The target was a bacterial DUF1330 domain-containing protein: MSVLVLVQGNPKPDKAEILQQYQQVARAVIGKHGGQPVARGSGIGSLHGAHKWQVGIVIRFPDEASVRAWYADPDYQKVLPLRDQAYGEGELEITMFQE

The starting binder was a nanobody, numbered sequentially along its chain: QVQLVESGGGSVQAGGSLRLSCAASGNTSNTIFLGWFRQAPGKEREGVAALLINGGSTYYADSVKGRFTVSLDNAKNTVYLQMNSLKPEDTALYYCAALKLDYDDDTGYLTVKLYWGQGTQVTVSA

Structure prediction before any mutation:
Amino acid sequence: MSVLVLVQGNPKPDKAEILQQYQQVARAVIGKHGGQPVARGSGIGSLHGAHKWQVGIVIRFPDEASVRAWYADPDYQKVLPLRDQAYGEGELEITMFQE
Amino acid sequence: QVQLVESGGGSVQAGGSLRLSCAASGNTSNTIFLGWFRQAPGKEREGVAALLINGGSTYYADSVKGRFTVSLDNAKNTVYLQMNSLKPEDTALYYCAALKLDYDDDTGYLTVKLYWGQGTQVTVSA
């Protein structure tokens, strides 16, 4: 059963080039594990809740095992410091949903 | 795709002011921020100021805080940088930048991508 991964983030504007470096690797590893982006959008406001997310991305994986394999991949783990520079604490959420 | 054209650069004496403009045209959908970066000779490019499209929050580098103001005219798709109390260390090539959610044309994958203008020179003499 496929799994949806929701990415919601507020990237730091002054770290945009670091964000691009992270995204290049992240995208490649996501693809390696069968992740396919299915939707994305820039934020336009909040109907309810405290967060005003600037980025929304939805990725479909074949199953939960594939999602966890992507996240544990050494190539992905190596770029987590870039991800942490590009996003402030509490400014990135990555969640899984059974489709 | 999005095209960014800067204007308003020039030479001023320290303490002076300049206003930079950046007209955005073409595909401006899914823009996360519009902003300004600069690169002085022999230094890395650095972020100066940005405006987040969702919510209108602004970012400023510490070195320009209180002196520079970023603003957006939605009707003209133009972002401005008002630079006051200019110092010689503000001398740099200033780039307008847009961060967008976009597709990689070769792979079809969603990506976060920076788009750059050609740059406009600001020179501040002592």
């Amino acid at each position: 059963m496929s799994v949806l991964v929701l990415v919601q983030g507020n990237p730091k504007p002054d770290k945009a080039e670091i964000l691009q470096q992270y995204q290049q690797v992240a995208r490649a590893v996501i693809g390696k594990h069968g992740g396919q982006p299915v939707a994305r959008g820039s934020g336009i406001g909040s109907l309810h809740g405290a967060h005003k997310w600037q980025v929304g991305i939805v990725i479909r994986f074949p199953d939960e095992a594939s999602v966890r394999a992507w996240y544990a991949d050494p190539d992905y783990q190596k770029v987590l410091p870039l991800r942490d520079q590009a996003y402030g604490e509490g400014e990135l959420e990555i969640t899984m949903f059974q489709e | 795709q999005v095209q960014l054209v800067e204007s308003g650069g020039g030479s001023v004496q320290a303490g002076g002011s300049l206003r930079l403009s950046c007209a955005a045209s073409g595909n401006t959908s899914n823009t996360i921020f519009l902003g300004w970066f600069r690169q002085a000779p022999g230094k890395e490019r650095e972020g100066v100021a940005a405006l987040l499209i969702n919510g209108g929050s602004t970012y400023y580098a510490d070195s320009v805080k209180g002196r520079f103001t970023v603003s957006l005219d939605n009707a003209k798709n133009t972002v401005y940088l008002q630079m006051n109390s200019l110092k010689p260390e503000d001398t740099a090539l200033y780039y307008c930048a847009a961060l967008k959610l976009d597709y990689d044309d070769d792979t079809g994958y969603l990506t976060v991508k920076l788009y750059w203008g050609q740059g406009t020179q600001v020179t501040v003499s002592a």

None of these binders was made or assayed, so all structures and binding effects are predictions.

The first mutant combined N to K at position 54 with V to W at position 112, and it underperformed the starting design in silico. In the binder's CDR2, N54 had rested against target G43 and I44 and hydrogen-bonded to G45, W53 and Q54. In CDR3, V112 had lain against target L19 and Q23. The mutant could not be placed reliably, so either larger side chain may have been at fault. The starting design remained the running best.

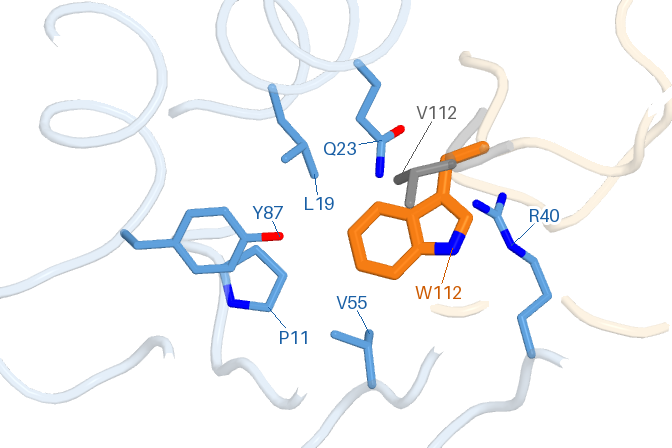
V to W at position 112, with the old side chain in gray, the new one in orange, and target residues including L19 and Q23 in blue. The close-ups each come from a single predicted structure, whose polar contacts are dashed; some don't hold up in repeat predictions, and the text doesn't count them.

Changing Y to P at position 103 and L to S at position 114 gave a poorer predicted binder. These CDR3 residues had touched separate patches: Y103 met target R40, while L114 covered target A16, E17 and Q20. No dependable pose emerged. Lost packing or a loop constrained by proline could each have contributed.

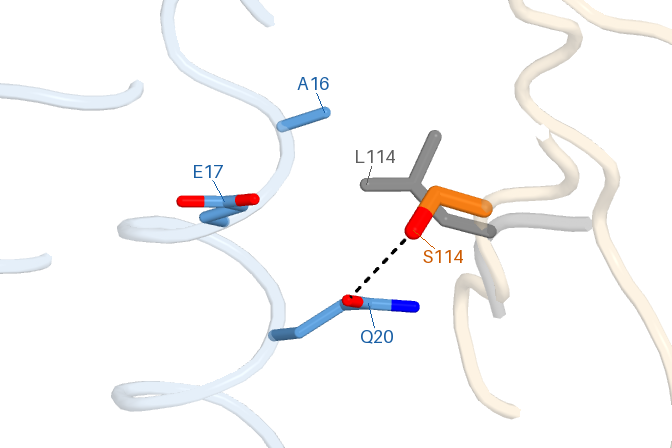
L to S at position 114, with target A16, E17 and Q20.

With F to P at position 33, the design underperformed badly in silico. This CDR1 ring had leaned on target P13 and A16. The mutant's placement was uncertain, but proline restricts the backbone and removes an amide hydrogen, so the harm may have come from distorting the binder rather than from losing the ring.

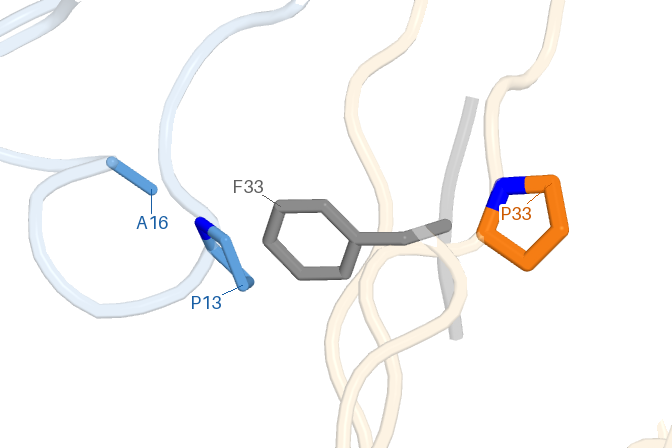
F to P at position 33, with target P13 and A16.

Mutating Y to E at position 59 left predicted binding about level. The CDR2 tyrosine had contacted target P13 and D14 and hydrogen-bonded to the latter, whereas glutamate kept only P13. The bond to D14 therefore seemed dispensable. The mutation was not kept.

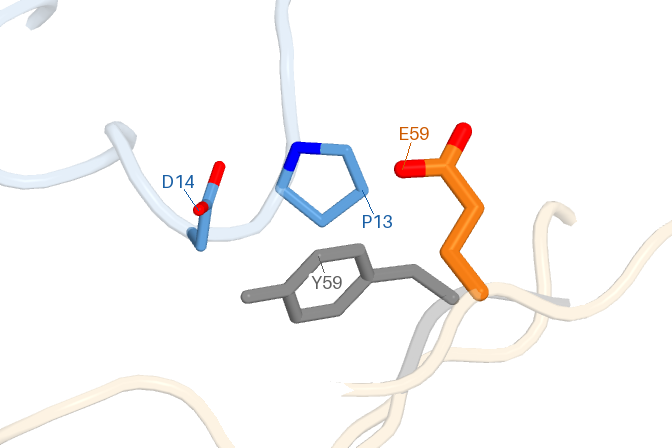
Y to E at position 59, with target P13 and D14.

V to A at position 112 roughly matched the running best in silico and was not retained. Valine's packing against target L19 and Q23 gave way to a backbone hydrogen bond with Q23. Binder T111 also bonded to Q23, while binder Y103 left target R40. These gains and losses may have balanced.

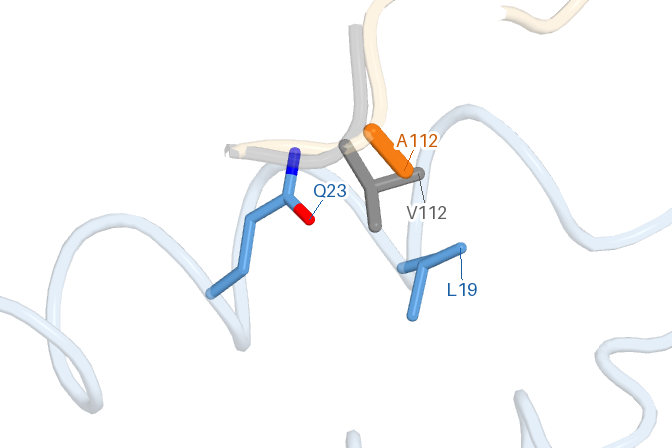
V to A at position 112, with target L19 and Q23.

N to P at position 54 produced a far poorer predicted binder. Proline could replace neither asparagine's side-chain hydrogen bonds to the backbone of target G45 and W53 nor its backbone freedom. That was a plausible cause, although there was no trustworthy model of the complex to confirm it.

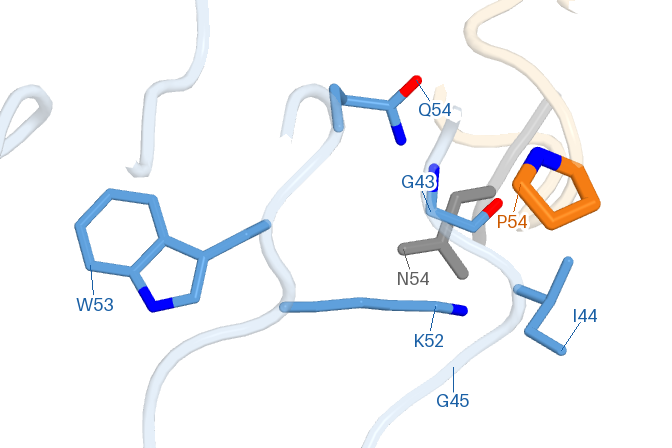
N to P at position 54, with target G43, I44, G45, W53 and Q54.

The next mutant carried L to R at position 101, D to P at position 102 and Y to F at position 103, and it underperformed heavily in silico. Binder L101 had nestled among target R40, G41, S42, V55 and I57. Binder Y103 had also rested on R40, which D102 only grazed. No reliable pose was found. A positive charge beside target R40 and a nonpolar patch may have been costly, but so may the other mutations.

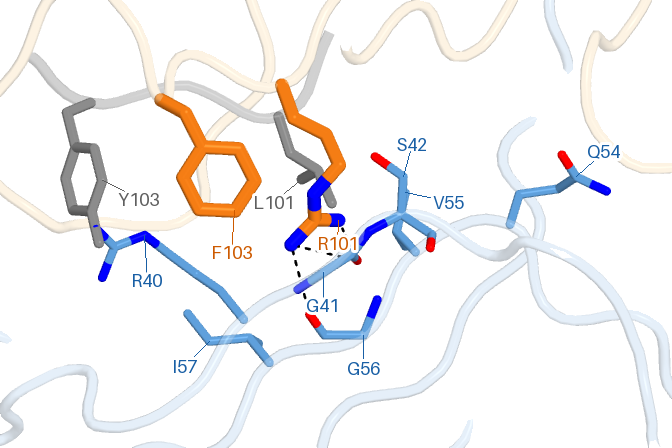
L to R at position 101 and Y to F at position 103, with target R40, S42, V55 and I57.

Together, Y to W at position 59, Y to W at position 109 and L to Y at position 114 made a far better predicted binder. W59 still covered target P13 and D14, without the hydrogen bond. In CDR3, Y109 had touched only target R27, whereas W109 also reached I30, P37, I57 and I59, a nonpolar surface between helix and strands that suits a broad indole ring. Y114 gave up target Q20, lay along P13, D14, A16 and E17, and hydrogen-bonded to the backbone of P13, K15 and A16. Elsewhere, the backbone of binder G108 bonded to target R40, while framework R45 and W116 lost target E17. The gain could not be assigned to a single mutation, and all three entered the running best.

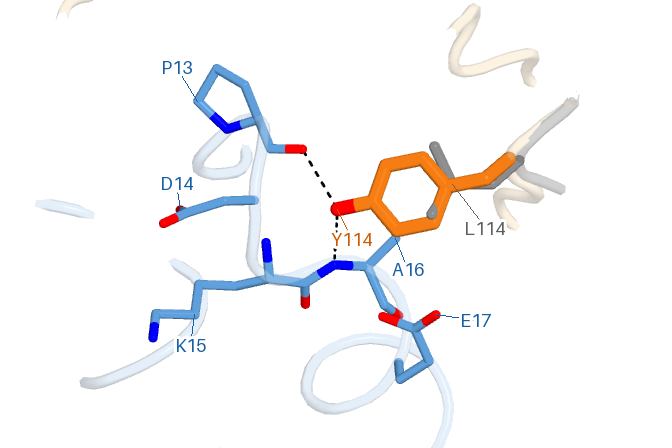
L to Y at position 114, with the old binder laid onto the new pose beside target P13 through E17.

A mutant with L to I at position 110 and T to N at position 111 outperformed that design in silico and became the running best. L110 had contacted target R40 and I57; I110 kept R40 and bonded through its backbone to target R27. T111 had only skimmed target Q20 and Q23, whereas N111 hydrogen-bonded to R27. Binder Y103 gained a bond to the backbone of target S42, and binder D105 a salt bridge with R40, suggesting that CDR3 had settled more favorably.

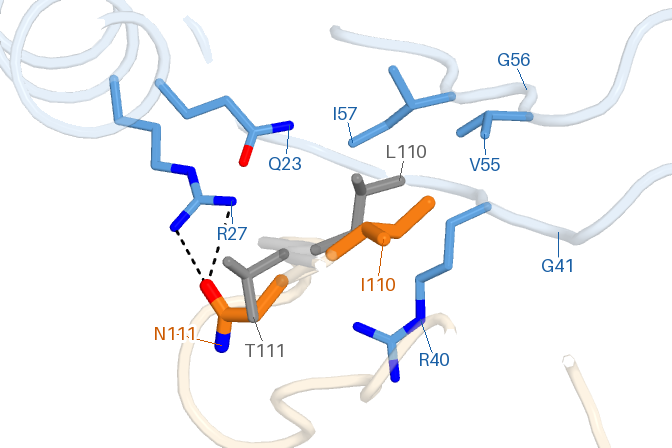
L to I at position 110 and T to N at position 111, with target Q23, R27, R40 and I57.

D to E at position 105 made little difference to predicted binding and was left out. The longer side chain lost the salt bridge with target R40, and binder G108 lost its bond to the same arginine. Neither interaction appeared essential.

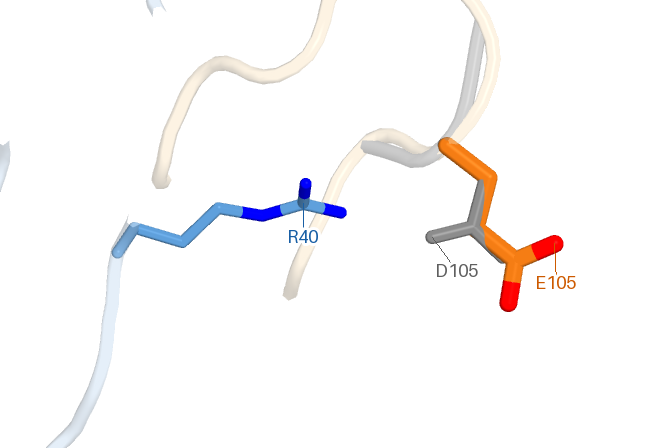
D to E at position 105, with target R40.

The mutant with I to L at position 53 was a comparable predicted binder, and isoleucine stayed. Both versions of this CDR2 residue merely brushed target Q54, so there was probably little to gain or lose.

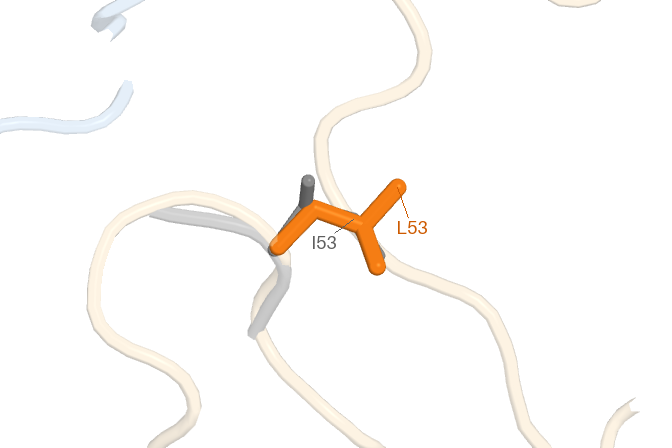
I to L at position 53, with no target residue near enough to be drawn.

Combining L to Y at position 101, G to W at position 108 and Y to V at position 114 yielded a much poorer predicted binder. Y101 kept target S42 and V55 and added G41. W108 made only glancing contact and lost glycine's backbone bond to target R40. V114 touched target A16 and bonded through its backbone to Q20, but lacked tyrosine's bonds to P13, K15 and A16. That loss was a plausible contributor, though it was not tested alone.

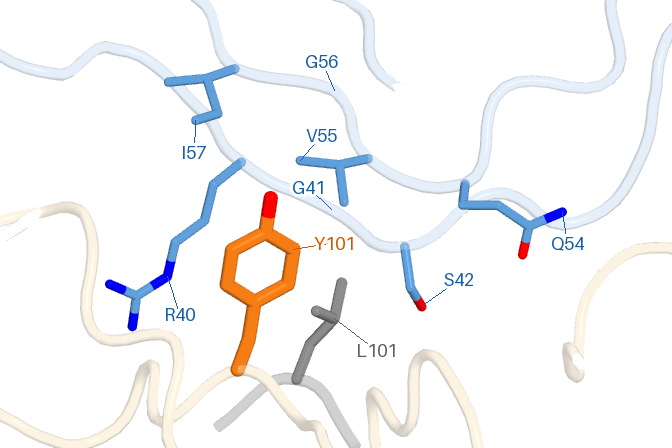
L to Y at position 101, with target G41, S42 and V55.

Reverting N to T at position 111 performed on a par with the running best in silico, so asparagine remained. Threonine lost the hydrogen bond to target R27 at no clear cost, which suggested that I110 accounted for more of the earlier paired gain.

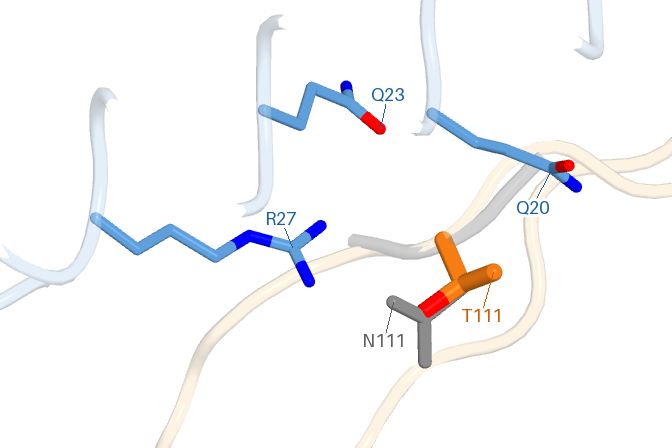
N to T at position 111, with target Q20, Q23 and R27.

S to R at position 57 gave a better predicted binder and was carried forward. The CDR2 serine had made no lasting contact, whereas the long, positive arginine reached target E91 and formed a salt bridge. This charge pair probably helped, although binder F33 also picked up target P11 and K12.

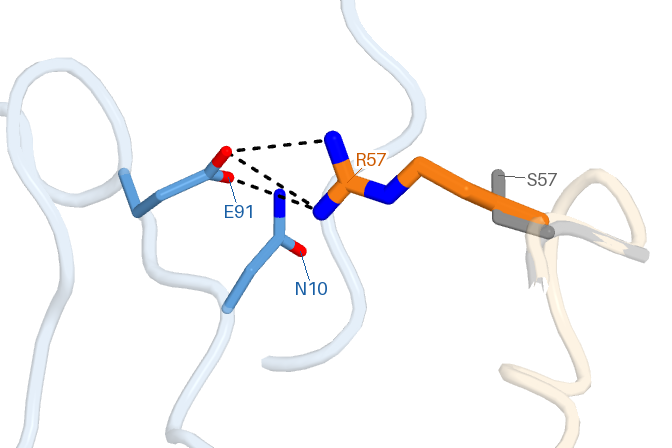
S to R at position 57, with target N10 and E91.

With Y to D at position 103 and W to E at position 109, the mutant underperformed by a wide margin in silico. D103 lost tyrosine's packing on target R40 and G41 and its bond to S42. E109 formed a salt bridge with target R27 but abandoned I30, P37, I57 and I59. Acidic side chains near the target's arginines apparently could not replace aromatic packing, though each mutation's share was unknown.

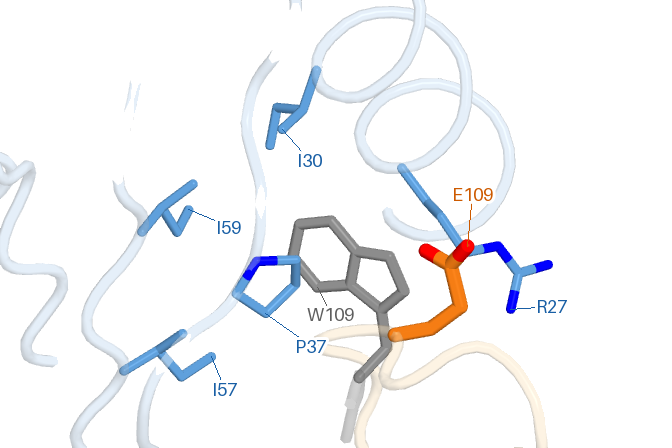
W to E at position 109, with target R27, I30, P37, I57 and I59.

The mutant with F to S at position 33 outperformed the running best in silico and replaced it. Phenylalanine had covered target P11, K12 and P13, while serine scarcely reached P13. However, binder Y114 regained packing on target P13 and D14 and its bond to the K15 backbone. The smaller residue may have let this target loop settle against Y114. The result also pointed to proline itself as the earlier problem at position 33, although the surrounding design had changed.

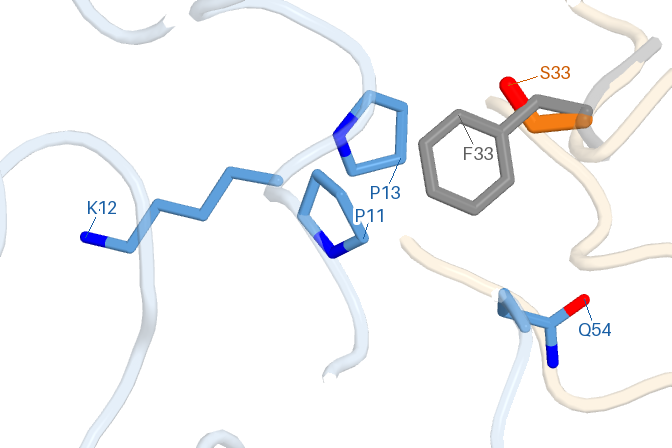
F to S at position 33, with target P11, K12 and P13.

D to N at position 104 with V to R at position 112 resulted in a far poorer predicted binder. N104 lost aspartate's backbone bond to target R40. V112 had sat against target A16 and L19 with a backbone bond to Q20, whereas R112 met P11 instead. Binder F37 lost target D14, and binder Y114 lost its packing on P13. A long, charged residue may have fitted poorly against the helix, but removing the negative charge at position 104 could also have mattered.

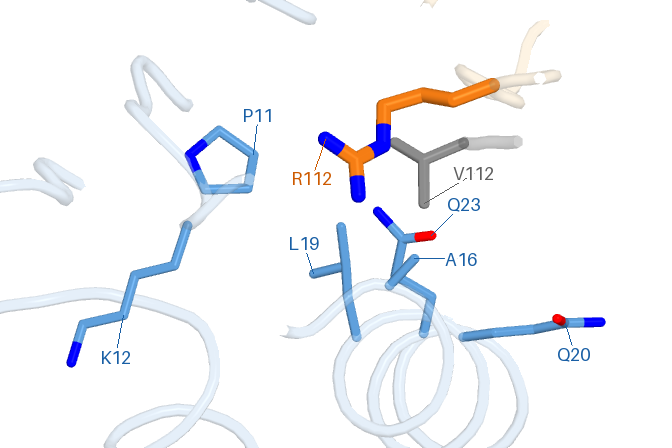
V to R at position 112, with target P11, A16, L19 and Q20.

The best design overall was the mutant that introduced S33: QVQLVESGGGSVQAGGSLRLSCAASGNTSNTISLGWFRQAPGKEREGVAALLINGGRTWYADSVKGRFTVSLDNAKNTVYLQMNSLKPEDTALYYCAALKLDYDDDTGWINVKYYWGQGTQVTVSA

It was a far better predicted binder than the starting nanobody, with a confidently modelled interface. Its new residues were S33, R57, W59, W109, I110, N111 and Y114.

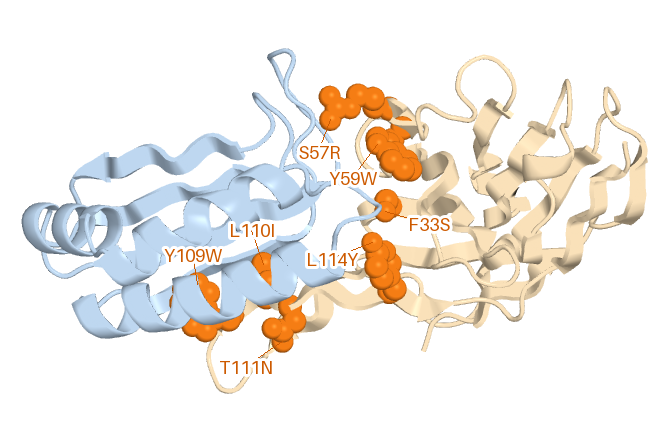
The final complex, with the target in pale blue, the binder in pale orange and the mutated side chains as orange spheres.

The predictions favored aromatic CDR3 residues on two target patches: tryptophan at position 109 against I30, P37, I57 and I59, and tyrosine at 114 bonding to the backbone around P13 to A16. They arrived together with W59, so their separate worth remained uncertain. The best designs also held leucine at 101 against target S42 and V55, tyrosine at 103 and isoleucine at 110 against target R40, and a small nonpolar residue at 112 beside target L19. Outside CDR3, the predictions favored asparagine at 54 for bonding to the target backbone, arginine at 57 opposite target E91, and a small serine at 33. Conservative changes at 53, 105 and 111 mattered little. The changes to avoid were proline at 33 or 54 and, on the evidence of combined mutants only, proline in CDR3, charge at 101, 103 or 109, bulk at 108 or 112, and a small side chain at 114.